User: The target is small ribosomal subunit protein bS16 from Bdellovibrionota: MVKIRLSRGGRKNSPIFTIVATSSRNSATGKFIERLGKYDPRSENILANIKTDRIAYWLGTGAELSDSVSSLFKKHKIDIK

The starting minibinder is: SEEEREALAQRYLLRADDLIEATVKRARKEGRPATEEEKDSIMNALVKEMVEKHGFNEDEIEEFILSFRIIWSIPVNQ

Folding the sequences together gives this model.
């Protein structure tokens, strides 16, 4: 089962998150299938490089957005459909 | 290894995200905001396990708490 979730990156005291497609089996290892975008809470461009076509593809296969990703997309008016 | 510790810390953030989601959804169903007590309960339980089971140091815990607060703020501020 694939879930689209936030993955922590960035530097000490400066977290930046990557929006990633992950398998439920890979959650224990922290590895991901595909990078789908970037969330930087400190940037003026808070959501960057959002691959809406790839996100739509994964959702079409039955993948789910985590509540965090879903809330971010709603707040910043990202339309995937 | 350093990669294994990073992966383990990421695993704890994923658990945090799942627990935050459940807590916020329950509060929404009850028509109330999620509380600071609910936040602290999740955060403190995960930190305790990170320290006691895996020996995470202060710097690693501070990085987890920083990321936890950011993730908490996303659904709670909706």
């Amino acid at each position: 089962m694939v879930k689209i979730r936030l993955s922590r990156g960035g530097r000490k005291n400066s977290p930046i998150f990557t929006i990633v497609a992950t398998s439920s089996r890979n959650s224990a290892t922290g590895k991901f299938i595909e990078r789908l975008g970037k969330y930087d809470p400190r940037s003026e461009n808070i959501l960057a490089n959002i691959k809406t076509d790839r996100i739509a593809y994964w959702l079409g296969t039955g993948a789910e957005l985590s509540d965090s990703v879903s809330s971010l997309f709603k707040k910043h008016k990202i339309d995937i459909k | 290894s350093e990669e294994e510790r990073e992966a383990l810390a990421q695993r704890y953030l994923l658990r945090a995200d799942d627990l935050i989601e459940a807590t916020v959804k329950r509060a929404r169903k009850e028509g109330r905001p999620a509380t600071e007590e609910e936040k602290d309960s999740i955060m403190n339980a995960l930190v305790k396990e990170m320290v006691e089971k895996h020996g995470f140091n202060e710097d690693e815990i501070e990085e987890f708490i920083l990321s936890f607060r950011i993730i908490w703020s996303i659904p709670v501020n909706q």

Where is the site?

Model: It spans target strand residues including R5, S7, R8, F17, T22 and Y39, the helix and loop from S27 to F32, and a helix bearing D67, S68, S71 and L72. All structures and binding effects here are computed, so they may be mistaken.

User: The first trial makes the binder replacement E63F. What happens?

Model: E63, in helix 3, has no assignable partner, because the starting design has no reliable placement on the target. The variant ranks lower and is dropped. Its placement is just as uncertain, so contacts cannot explain the result.

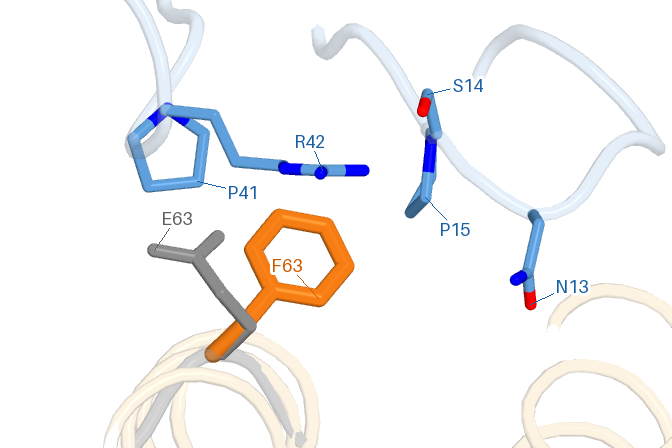
E63F near target N13, P15 and R42, with the old binder overlaid on the new pose, the old side chain gray, the new orange and the target blue. Throughout, dashed lines are the polar contacts of just the one model drawn; the text counts only contacts that most of the models share.

User: What about A7Y?

Model: A7, in helix 1, also has no known partner. The score is essentially unchanged, so alanine stays. Tyrosine rests against target T29 and hydrogen-bonds to its backbone, apparently to no net benefit.

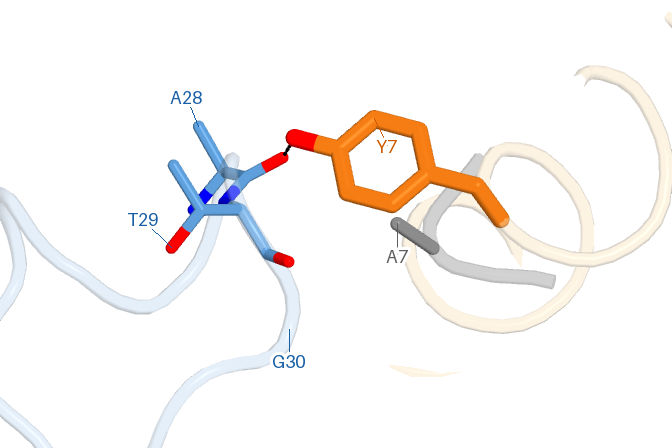
A7Y beside target A28, T29 and G30.

User: And P75L?

Model: P75 sits late in helix 3, with no established contact. Predicted affinity rises, and this becomes the current lead. Leucine lies against target D67 and S68. Proline lacks the backbone NH that a helix uses for hydrogen bonding, so leucine may steady the helix as well as add nonpolar surface.

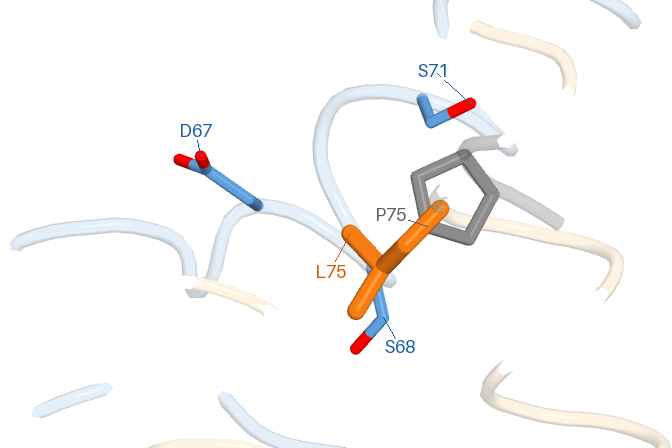
P75L with target D67, S68 and S71.

User: How does E21Q+L66Y fare?

Model: Binder E21, in helix 1, presses against the similarly charged target D67, while L66, in helix 3, touches target N13. The pair scores far below the current lead and has no dependable pose. Removing a repulsion ought to help, so tyrosine's bulk is a possible cause, but neither replacement is tested alone.

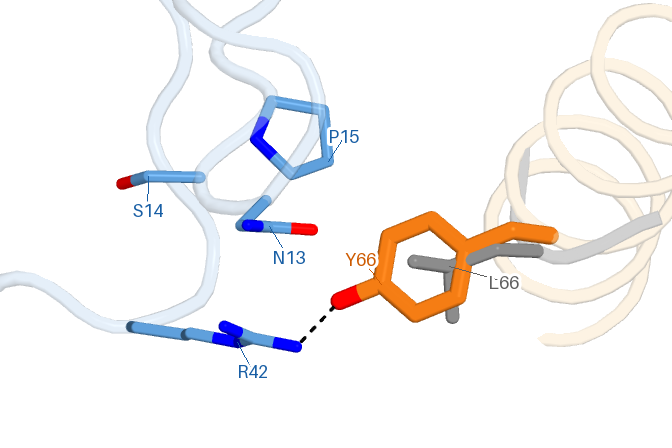
L66Y near target N13, P15 and R42.

User: What does L13Q do?

Model: L13, in helix 1, leans on target R8. This variant is inferior by the score. Glutamine finds no lasting partner, and binder D17 loses its hydrogen bond to target S68, although E21 gains a salt bridge to target K3. Leucine probably suits the nonpolar stem of the arginine better than an amide does.

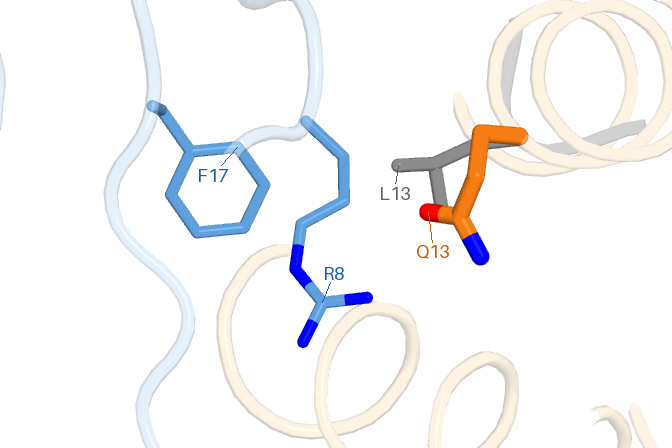
L13Q with target R8 and F17.

User: What comes of K25V+S67L?

Model: Binder K25, in helix 1, forms a salt bridge with target D67. Binder S67, in helix 3, hydrogen-bonds to target R8 and touches target F17. Predicted affinity falls sharply, and the docking becomes uncertain. Neither new side chain can make the polar interaction it replaces, so either or both could be responsible.

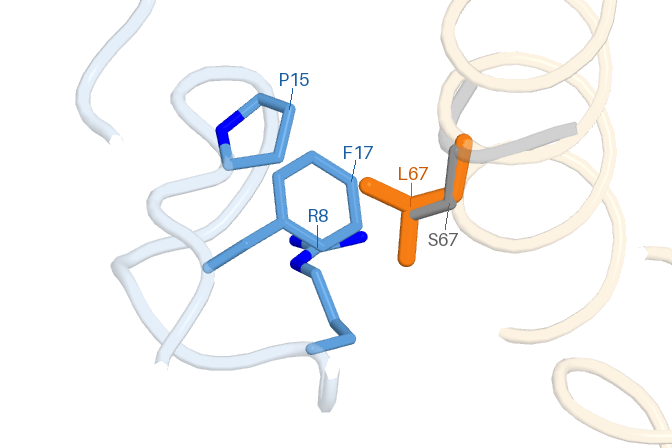
S67L overlaid on the earlier design's pose, near target R8, P15 and F17.

User: And L66D+I70E?

Model: In helix 3, L66 touches target N13, and I70 covers target P15 and F17. The variant ranks about level with the current lead and is not kept. D66 hydrogen-bonds to the backbone of target N13 and touches P15. E70 lies against target F17, Y39 and P41, hydrogen-bonding to Y39. Binder E63 meanwhile loses its hydrogen bonds to target R8 and N13, so gains and losses may cancel.

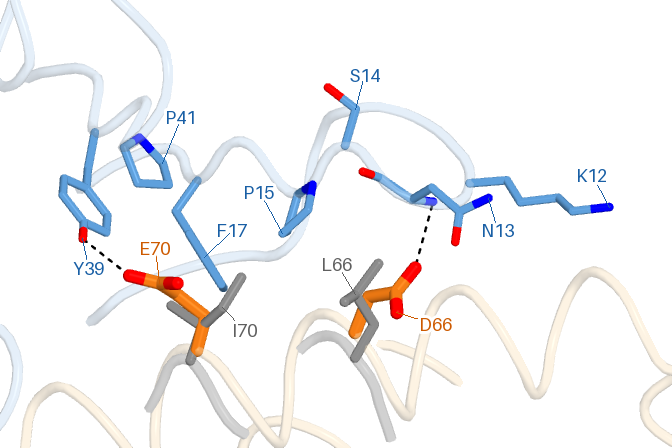
L66D+I70E with target N13, P15, F17, Y39 and P41.

User: What about S67A?

Model: This is again the binder serine that meets target R8 and F17. Alanine scores below it, and the pose is no longer trustworthy. Since little changes except the loss of a hydroxyl, the hydrogen bond to R8 probably helps position this design.

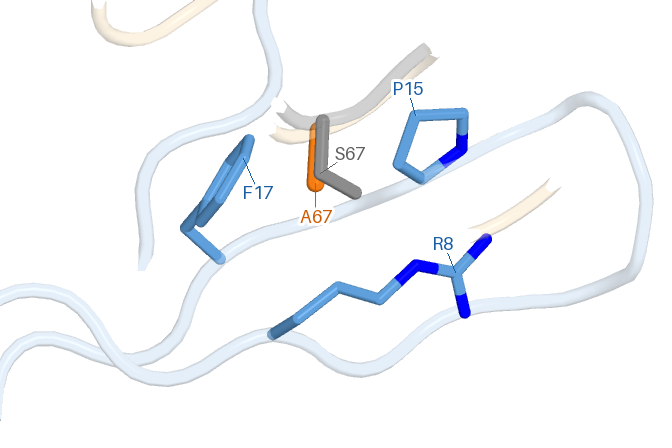
S67A beside target R8, P15 and F17.

User: How does D17L turn out?

Model: Binder D17, in helix 1, hydrogen-bonds to target S68. The variant ranks much lower, with no clear binding arrangement. Leucine cannot accept that bond, and it likely fits poorly among the polar target side chains nearby.

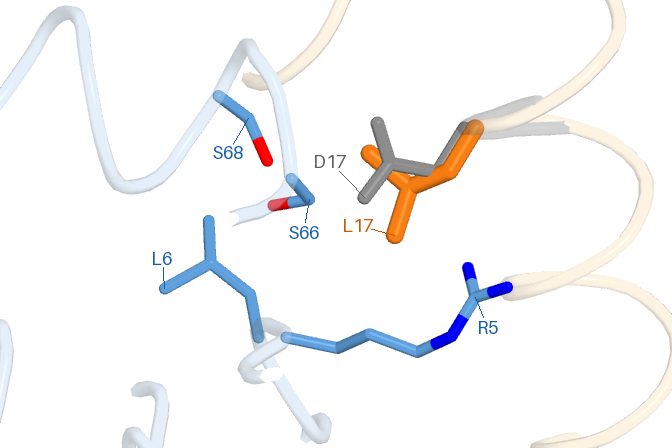
D17L overlaid on the earlier design's pose, near target R5, S66 and S68.

User: What happens with L14F?

Model: L14, in helix 1, rests on target R5. The replacement is far superior by the score and joins P75L in the current lead. Phenylalanine keeps R5 and also reaches target S7, T22, S27 and G30, while binder D18 gains a salt bridge to target K3. The broad ring seems to fill a space that leucine only partly covers, and aromatic faces generally pair well with arginine.

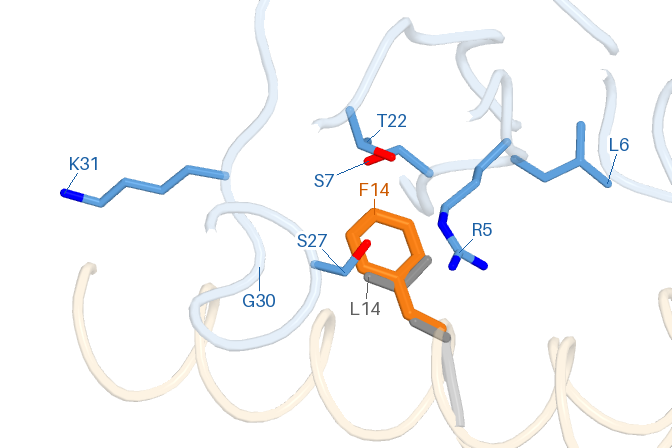
L14F among target R5, S7, T22, S27 and G30.

User: And R11K?

Model: R11, in helix 1, lies against target A28. Predicted affinity holds about steady, and the current lead stands. Lysine makes the same contact, suggesting that either long, positive side chain serves here.

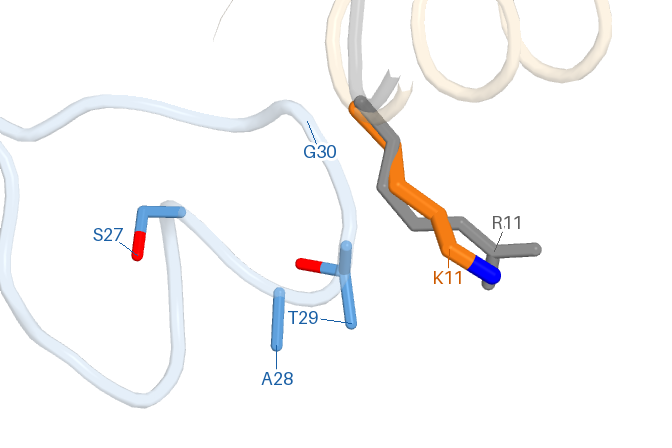
R11K alongside target S27, A28, T29 and G30.

User: What does F14K+S67D do?

Model: Binder F14 occupies the patch around target R5 and T22, and binder S67 meets target R8 and F17. The pair is greatly inferior by the score and cannot be placed with confidence. Lysine removes the ring and brings positive charge toward R5, while aspartate adds charge beside the nonpolar F17. Both are plausible penalties, and this trial cannot separate them.

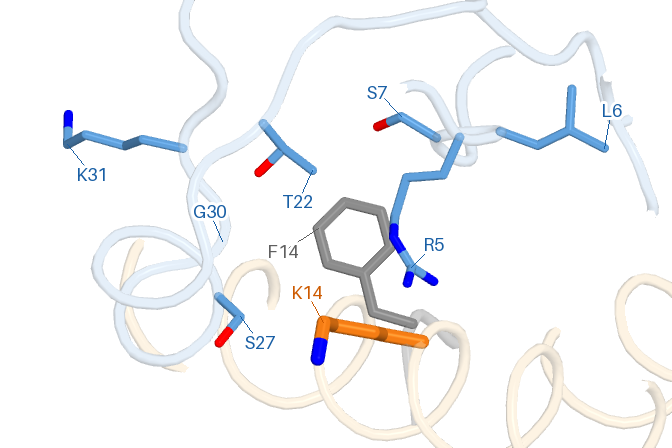
F14K with target R5, S7, T22, S27 and G30.

User: How about L13E+Q78T?

Model: L13 touches target R8, and Q78, at the binder's tail, touches target S71. Together the replacements rank far lower. Yet E13 still contacts R8, and T78 adds a hydrogen bond to S71, so the contacts do not explain the drop. The earlier L13Q result hints that polarity at position 13 is costly, but the threonine could also contribute.

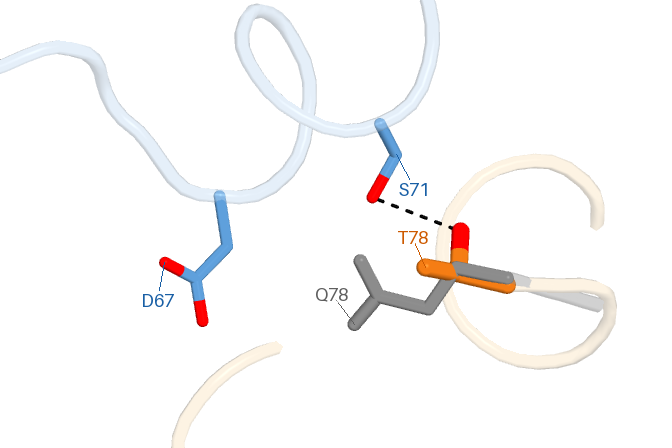
Q78T with target D67 and S71.

User: What is the result of Q10N+R11K?

Model: Q10, in helix 1, hydrogen-bonds to target S7 and the R8 backbone, and touches G30. R11 rests on target A28. This variant scores above the current lead and takes its place, carrying both replacements forward. N10 keeps those hydrogen bonds and adds one to the backbone of target G30, while K11 only grazes target S27 through G30. Binder L13 and I71 now reach target F17, though the D18 bridge to target K3 goes. Because R11K alone is neutral, the shorter amide at position 10 is the likelier source of the gain, perhaps by letting the helix sit closer.

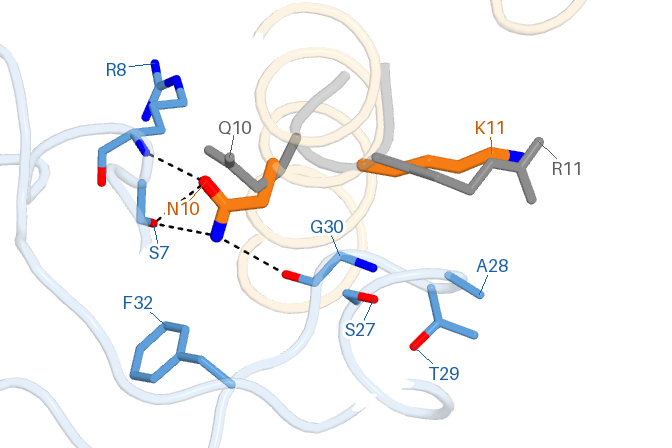
Q10N+R11K with target S7, R8, A28 and G30.

User: And F14D?

Model: Binder F14 still spans target R5, S7, T22, S27 and G30. Predicted affinity falls steeply. Aspartate retains only R5, and binder N10 loses its hold on target G30. Even a charge opposite to arginine's fails to compensate, which suggests that this position depends on size and nonpolar surface.

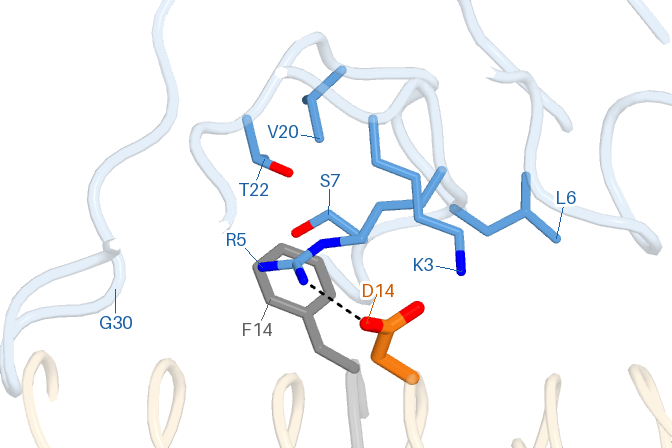
F14D near target R5, S7, T22 and G30.

User: What about I71N+L75V?

Model: In helix 3, I71 contacts target F17, and L75 lies on target D67 and S68. The variant scores well below the current lead, by a large margin. N71 leaves F17 and merely brushes S68, while V75 keeps the leucine's partners. Binder L13 also loses F17, and binder D17 loses its bond to S68. Uncovering the target's aromatic ring may be the main cost, though valine's weaker preference for helices could matter too.

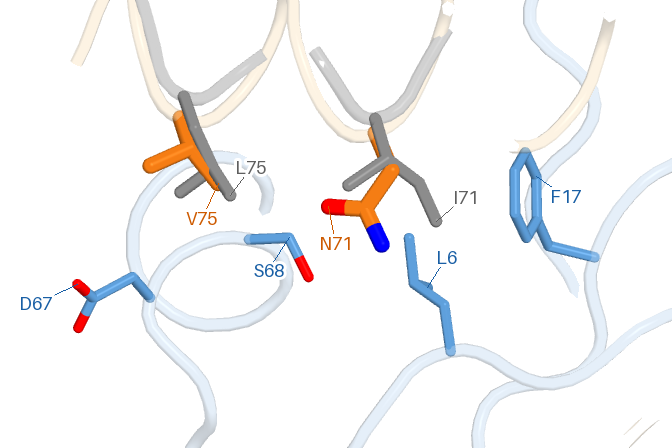
I71N+L75V with target F17, D67 and S68.

User: How does E2Y+L75K compare?

Model: E2, at the start of helix 1, has no consistent target partner, and L75 rests on target D67 and S68. The pair ranks much lower. Y2 makes no lasting contact either, and K75 touches the same residues as leucine without forming a salt bridge to D67. Binder N10 loses its bond to target G30. Lysine may fit this spot poorly, but an indirect effect of the tyrosine cannot be excluded.

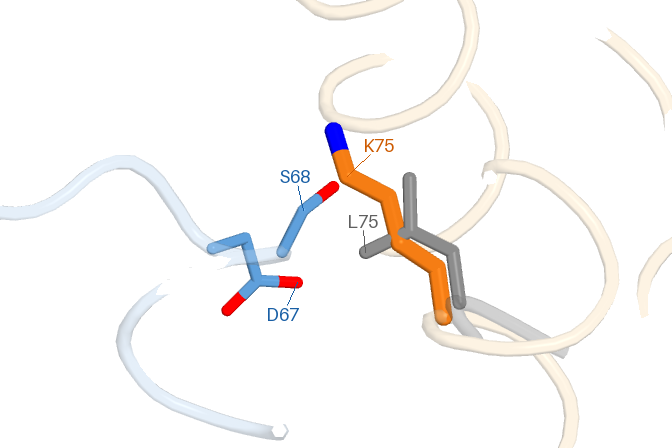
L75K beside target D67 and S68.

User: Which design is best overall?

Model: The one carrying Q10N+R11K+L14F+P75L. It ranks far higher than the start and has a confidently predicted interface.

Its sequence is: SEEEREALANKYLFRADDLIEATVKRARKEGRPATEEEKDSIMNALVKEMVEKHGFNEDEIEEFILSFRIIWSILVNQ

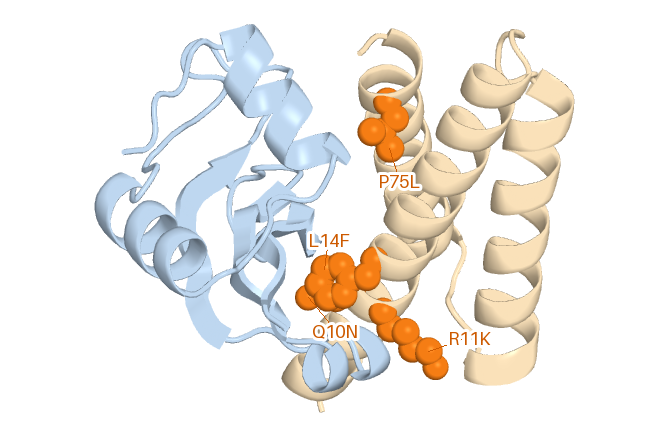
The final complex, with the target pale blue, the binder pale orange and the side chains that differ from the start as orange spheres.

User: So what does this target want from a binder?

Model: The predictions favor two helices that combine nonpolar packing with well-placed polar groups. On binder helix 1, the clearest preference is for a large aromatic side chain at 14, covering target R5, S7, T22, S27 and G30. A short amide at 10 bonds to target S7 and the backbones of R8 and G30. Leucine at 13 packs against target S7, R8 and F17, and aspartate at 17 bonds to target S68. Binder D18 and K25 form salt bridges with target R5 and D67, respectively, though neither is tested alone.

On helix 3, binder S67, I70 and I71 gather around target F17, and binder E63 pairs with target R8. Serine is preferred to alanine at 67, even though its earlier hydrogen bond is absent from the final model. Binder I74 lies on target Y39, S68 and L72, and leucine is favored over proline at 75, against target D67 and S68.

There appears to be latitude at binder positions 7 and 11, and at 66 and 70 when changed together. The predictions argue against aspartate at 14, glutamine at 13, leucine at 17 and phenylalanine at 63. On weaker evidence from paired replacements, they also discourage bulk or charge at 67, a polar side chain at 71, and valine or lysine at 75.